# A minibinder against an RNA 2',3'-cyclic phosphodiesterase

The surface covered by this binder is built from strands and neighbouring loops, with an exposed phenylalanine set among several arginines. It belongs to the RNA 2',3'-cyclic phosphodiesterase of an unclassified Caldilineaceae bacterium. The binder, 74 residues long, lays two helices across it.

Target sequence: MRTFVAIEIPRDVKKQLRAQQDRLRELPALRERPSVLRWTNPDNLHLTLRFLGETETSRRNHLQNGLANIAARHAPFTLALSHLGCFRSWSNLRVLWVGIRSESAALQGLQADVESLARRVGFAPERNSFSPHITLARTVRNAQRPALRATSQQLRRLAEEDLFQTGADWNVGELHFIRSVLGRGGAQYAYLATCALTDKA

Starting binder: MTKEQVKSLSKDVADLYHDYLEPKGNVKKVKVEADKKGENFKVIIIYKDGTKEEEPKTLKELMDLYDFLKEQFQ

All structures and binding effects here are computed, not measured, and may be mistaken. Each round applies mutations to the running best, initially the starting binder, and compares the two.

## The helices and the C-terminal tail

Round 1 makes D12E+Q74R, and the modelled interface deteriorates. In the binder's first helix, Asp12 forms a salt bridge with target Arg127, which the longer glutamate fails to keep. At the tail, Arg74 retains the backbone hydrogen bonds to target Arg138 and Tyr189 but loses glutamine's hydrogen bond to Thr48, and touches Phe4 instead of Phe51. Either mutation could be responsible, and neither is kept.

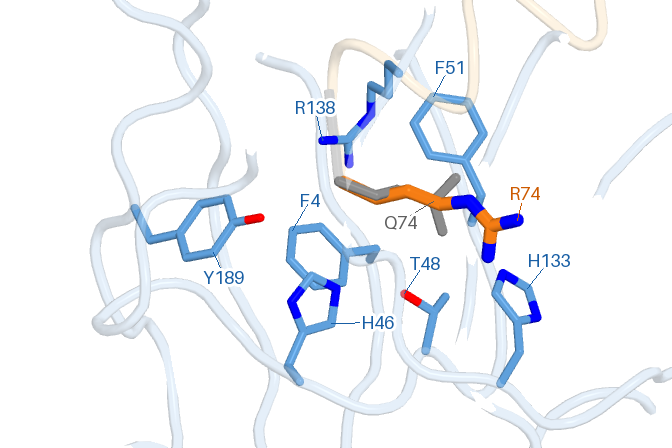
Q74R near target Phe4, Thr48, Phe51, Arg138 and Tyr189, with the old side chain gray, the new one orange and target residues blue. In every panel, a dashed line is a polar contact in that particular model; the text goes by what most predictions agree on, which may be fewer bonds.

In round 2, L9S+P23L+F73W is predicted to stabilize the complex. Binder Ser9 gives up leucine's contact with target Arg127. Leu23 rests against target Leu182 and Gly183, which proline only grazes, and makes a backbone hydrogen bond to Arg184. In the second helix, Trp73 keeps phenylalanine's partners and adds packing against target Ser180. Fuller packing plausibly outweighs the losses, and this variant becomes the running best.

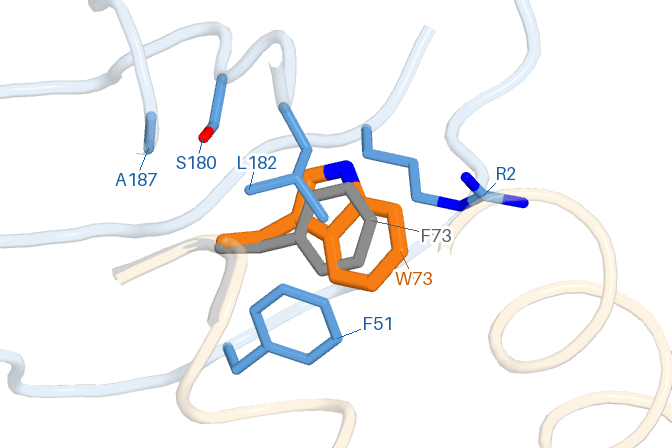
F73W among target Arg2, Phe51, Ser180 and Leu182.

With L16Y+L23F+Q72H in round 3, the modelled interface deteriorates sharply. Beforehand, binder Leu16 touches target Arg2, Leu23 lies against target Leu182, and Gln72 hydrogen-bonds to target Arg38. The variant cannot be placed reliably, so no new contacts are available to explain the result. It is discarded.

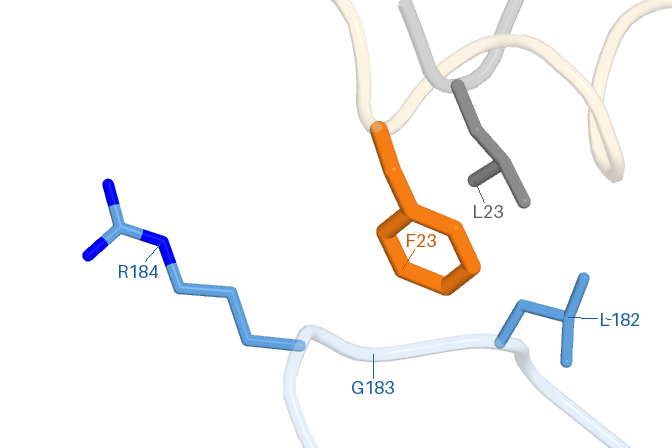
L23F with target Leu182, Gly183 and Arg184.

Round 4 tries D15Y+L23Y+Y66E, which is predicted to destabilize the complex greatly. Binder Tyr15 covers target Arg2, Phe51 and Leu182, where aspartate hardly reaches Arg2. Tyr23 leaves leucine's site for target Arg38 and Val140, and Glu66 turns a glancing contact with target Arg127 into a salt bridge. However, the binder shifts and loses salt bridges to target Arg2 and Arg88. The new contacts apparently do not repay the rearrangement, and the running best stands.

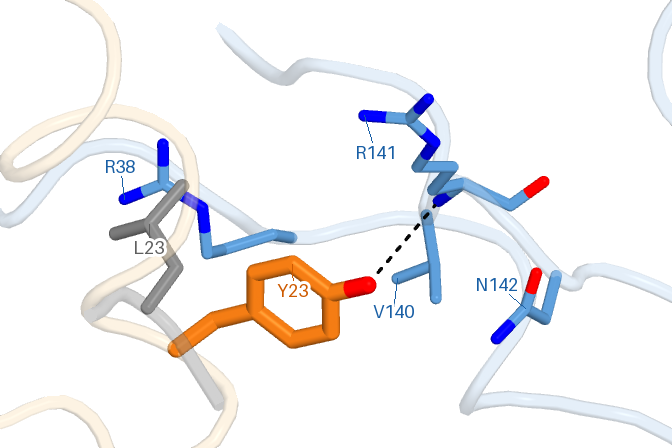
L23Y near target Arg38, Val140 and Arg141, with the old binder laid onto the new pose.

D12N+M63Y, in round 5, leaves the modelled interface essentially as good as before. Neither aspartate nor asparagine at binder position 12 has a steady partner here. In the second helix, Tyr63 lies against target Arg127 as methionine does, though without the backbone hydrogen bond. The pair is not adopted.

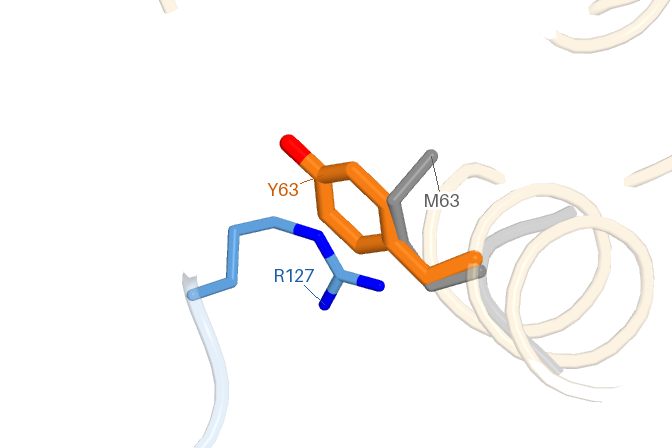
M63Y beside target Arg127.

Round 6 introduces L16P+Y17F+W73V and is predicted to destabilize the complex severely. No dependable pose emerges, so the reasons are conjecture. Proline may disrupt the helix where Leu16 meets target Arg2, phenylalanine lacks the hydroxyl with which Tyr17 can bond to target Arg141, and valine is probably too small to replace Trp73 against target Phe51. All three are dropped.

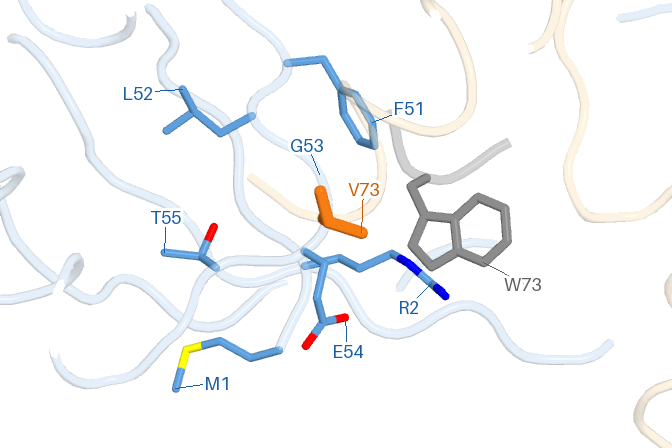
W73V with target Arg2, Phe51 and Glu54, the variant laid onto the earlier design's pose.

After S9L+D15S+K60D in round 7, the modelled interface improves. The restored Leu9 leans on target Arg127 again, and binder Ser8, Asp12 and Tyr66 regain polar contacts with that arginine. Ser15 hydrogen-bonds to target Arg2, which aspartate only brushes. Binder position 60 has no steady partner before or after. The credit cannot be divided, and all three mutations carry forward.

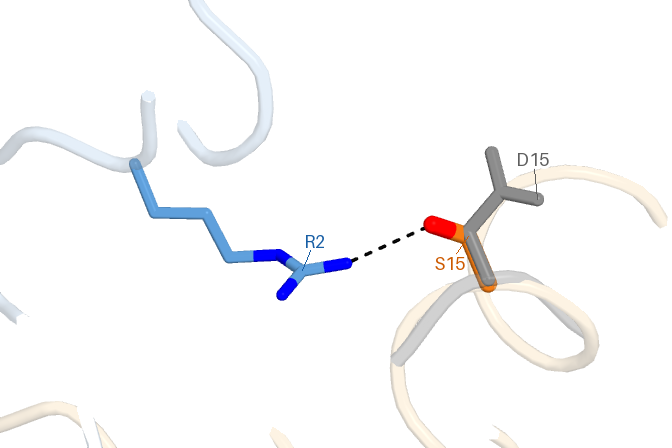
D15S beside target Arg2.

## The strand at Gly53 and the loop around Pro125

Round 8 applies D12N+M63Y to this new background, and the pair is predicted to stabilize the complex. Binder position 12 trades its salt bridge with target Arg127 for hydrogen bonds to the backbone of Leu52 and Glu54, and packs against Gly53. An amide suits exposed backbone because it can both donate and accept hydrogen bonds. Binder Tyr63 keeps methionine's contact with target Arg127 and adds a bond to the backbone of Pro125.

The binder shifts, bringing its Met1 onto target Pro125 and its Gln5 against target Arg119 and Gly122. This variant becomes the running best. Since the same pair is neutral in round 5, its value evidently depends on the surrounding sequence.

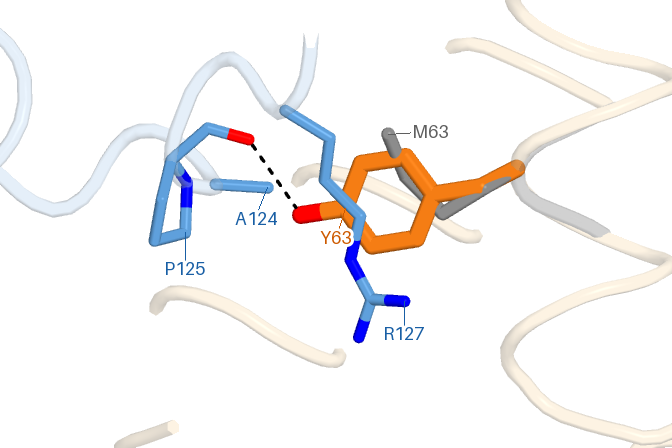
M63Y near target Ala124, Pro125 and Arg127, with the old binder laid onto the new pose.

In round 9, Q5E+K42R+Y63L makes the modelled interface deteriorate markedly. Binder Gln5 bonds to the backbone of target Arg119 and Phe123, whereas Glu5, in a shifted pose, merely skims Arg127. Leu63 still touches target Arg127 but loses the bond to Pro125. Position 42, on a binder strand, has no steady contact either way. The loss of two side-chain hydrogen-bond donors is a likely cause, and the set is rejected.

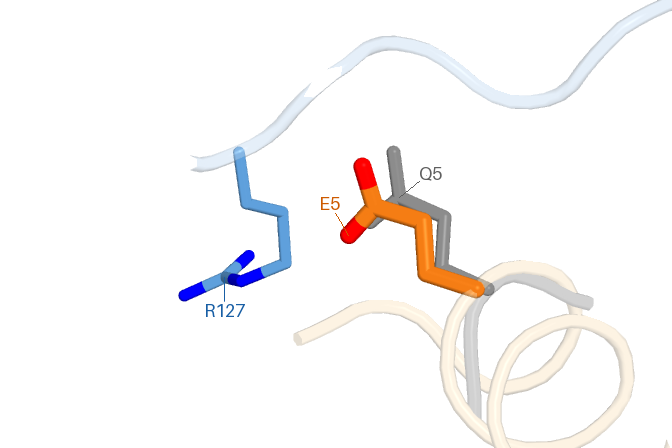
Q5E and target Arg127, with the old binder laid onto the new pose.

S8Y+K11R+Y63W follows in round 10 and is predicted to destabilize the complex strongly. Binder Tyr8 rests on target Ala124, which serine only grazes, but Arg11 loses lysine's salt bridge to target Glu56 despite having the same charge. Trp63 stays against target Arg127 without bonding to Pro125, and binder Met1 and Gln5 lose contacts. Added bulk seems a poor substitute for these specific interactions, and nothing is retained.

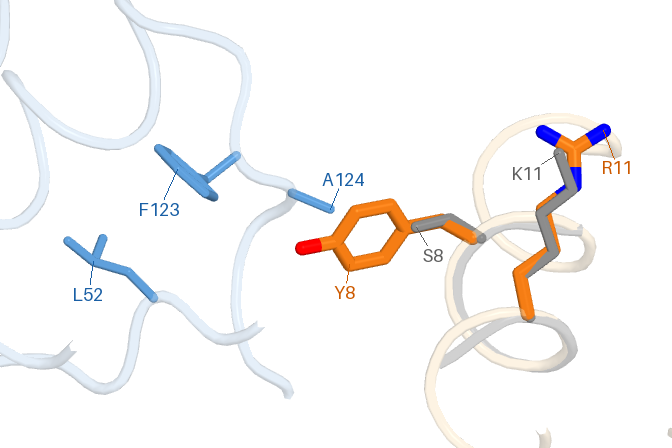
S8Y+K11R near target Leu52, Phe123 and Ala124, with the old binder laid onto the new pose.

## The surface around Phe51 and its charged rim

Round 11 brings S8I+K70N, and the modelled interface deteriorates steeply. Binder Ile8 lacks even serine's light contacts. Asn70 still touches target Phe51 but cannot replace lysine's salt bridge to Glu126. The pose changes, and binder Met1 and Gln5 lose contacts. Lysine may fit because it offers both a hydrocarbon stem and a charged tip, though its effect is not isolated. The running best stays.

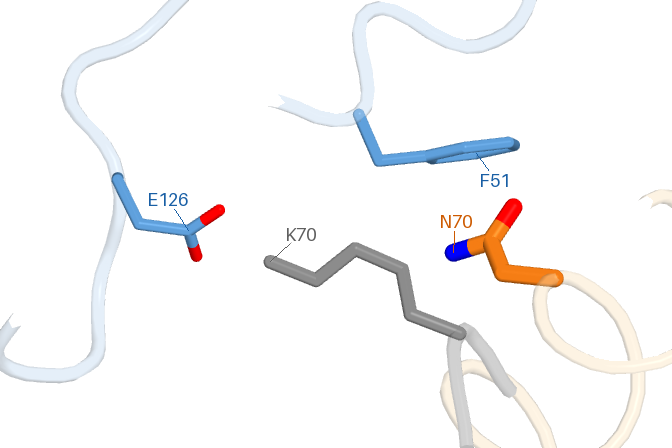
K70N with target Phe51 and Glu126.

The mutations of round 12, Q5E+S8D+E71Y, are predicted to destabilize the complex. Binder Glu5 loses glutamine's hold on the target loop, and Asp8 scarcely reaches target Ala124. Tyr71 keeps contacts with target Val95 and Arg138, exchanging glutamate's salt bridge to Arg88 for a hydrogen bond to His133. In the shifted pose, that bond appears insufficient compensation, and the variant is set aside.

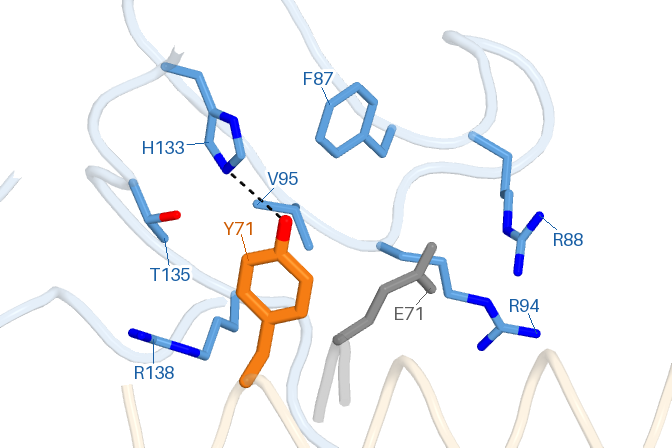
E71Y among target Arg88, Val95, His133 and Arg138.

Under Q5E+Y66L+D67E in round 13, the modelled interface deteriorates. Binder Glu5 remains against target Ala124 and Pro125 but makes neither of glutamine's hydrogen bonds, consistent with a need for a donor. Leu66 loses tyrosine's contact with target Phe51. Glu67 loses aspartate's bond to target Asn128 while remaining near the like-charged Glu126. None is carried forward.

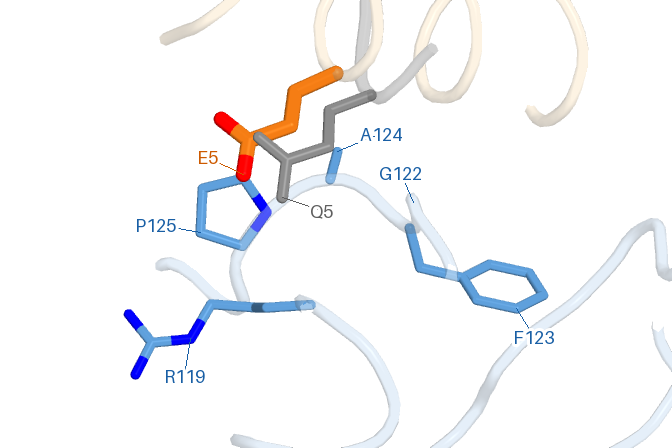
Q5E beside target Arg119 and the loop from Gly122 to Pro125.

Round 14 alters both ends of the binder with M1G+Q74E, which is predicted to destabilize the complex substantially. Glycine has no side chain to replace methionine's on target Pro125, and binder Gln5 loses its bonds to the target backbone as the pose moves. Where Gln74 simply touches target Arg138, Glu74 meets Thr48 and Phe51 and bonds through its backbone to Arg138 and Tyr189. The N-terminal losses seem to outweigh these gains, and the pair is dropped.

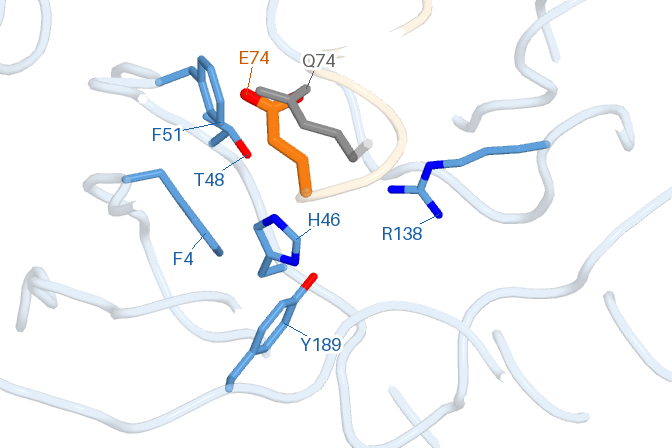
Q74E among target Thr48, Phe51, Arg138 and Tyr189.

With L23Y+Y66D+Q72D in round 15, the modelled interface deteriorates greatly. Binder position 23 makes only marginal contact before and after, while Asp66 loses the ring that lies on target Phe51. Asp72 replaces a backbone hydrogen bond to target Arg38 with a salt bridge. Elsewhere, binder Gln5 and Asn12 lose bonds to the target backbone, which may help explain why matching a charge is not enough. The running best is unchanged.

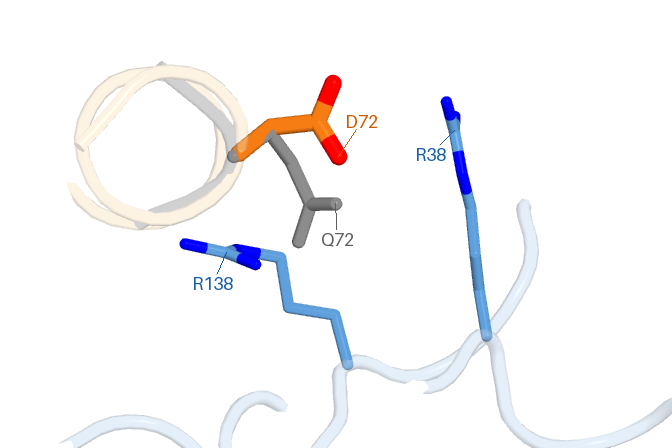
Q72D near target Arg38 and Arg138, with the old binder laid onto the new pose.

Round 16 tests L16Y+D60F+D67L, a combination predicted to destabilize the complex severely. Binder Tyr16 keeps leucine's contacts with target Arg2 and Phe51 and adds a bond to the Glu54 backbone. Phe60 and Leu67 both settle on target Arg88, whereas Asp60 skims target Arg127 and Asp67 bonds to target Asn128. The binder moves and sheds contacts made by its Met1 and Gln5, a plausible source of the penalty. These mutations are not kept.

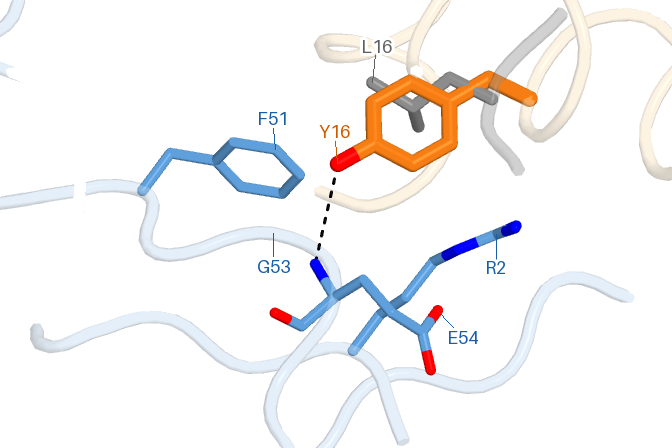
L16Y among target Arg2, Phe51, Gly53 and Glu54.

## The whole interface

The best design overall comes from round 8 and differs from the start by D12N+D15S+P23L+K60D+M63Y+F73W. Its modelled interface is far better than the starting one and is predicted with confidence.

Final binder: MTKEQVKSLSKNVASLYHDYLELKGNVKKVKVEADKKGENFKVIIIYKDGTKEEEPKTLDELYDLYDFLKEQWQ

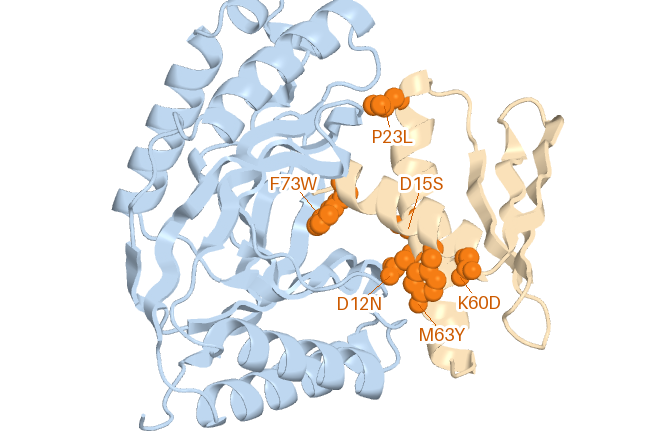
The final complex, with the target pale blue, the binder pale orange and side chains that differ from the start as orange spheres.

The predictions favor a binder that covers target Phe51 with nonpolar surface: leucine at binder position 16, aromatic rings at 66 and 73, and the stem of Lys70. Around this centre they favor complementary charges, with binder Lys11, Asp19, Lys70 and Glu71 paired to target Glu56, Arg2, Glu126 and Arg88, respectively.

They also favor neutral side chains that hydrogen-bond to the target's backbone, namely amides at binder positions 5 and 12 and tyrosine at 63. Binder Met1 adds packing on target Pro125, and a small hydroxyl side chain at 15 reaches target Arg2 and Glu54.

Because the mutations come in groups, each single-position preference is an inference. On that evidence, the predictions disfavor glutamate at binder position 5, bulk at 8, tyrosine or proline at 16, aromatic residues at 23, and removal of the ring at 66 or 73. Above all, they disfavor contacts gained elsewhere at the expense of the binder's N-terminal hold on the target loop from Gly122 to Pro125.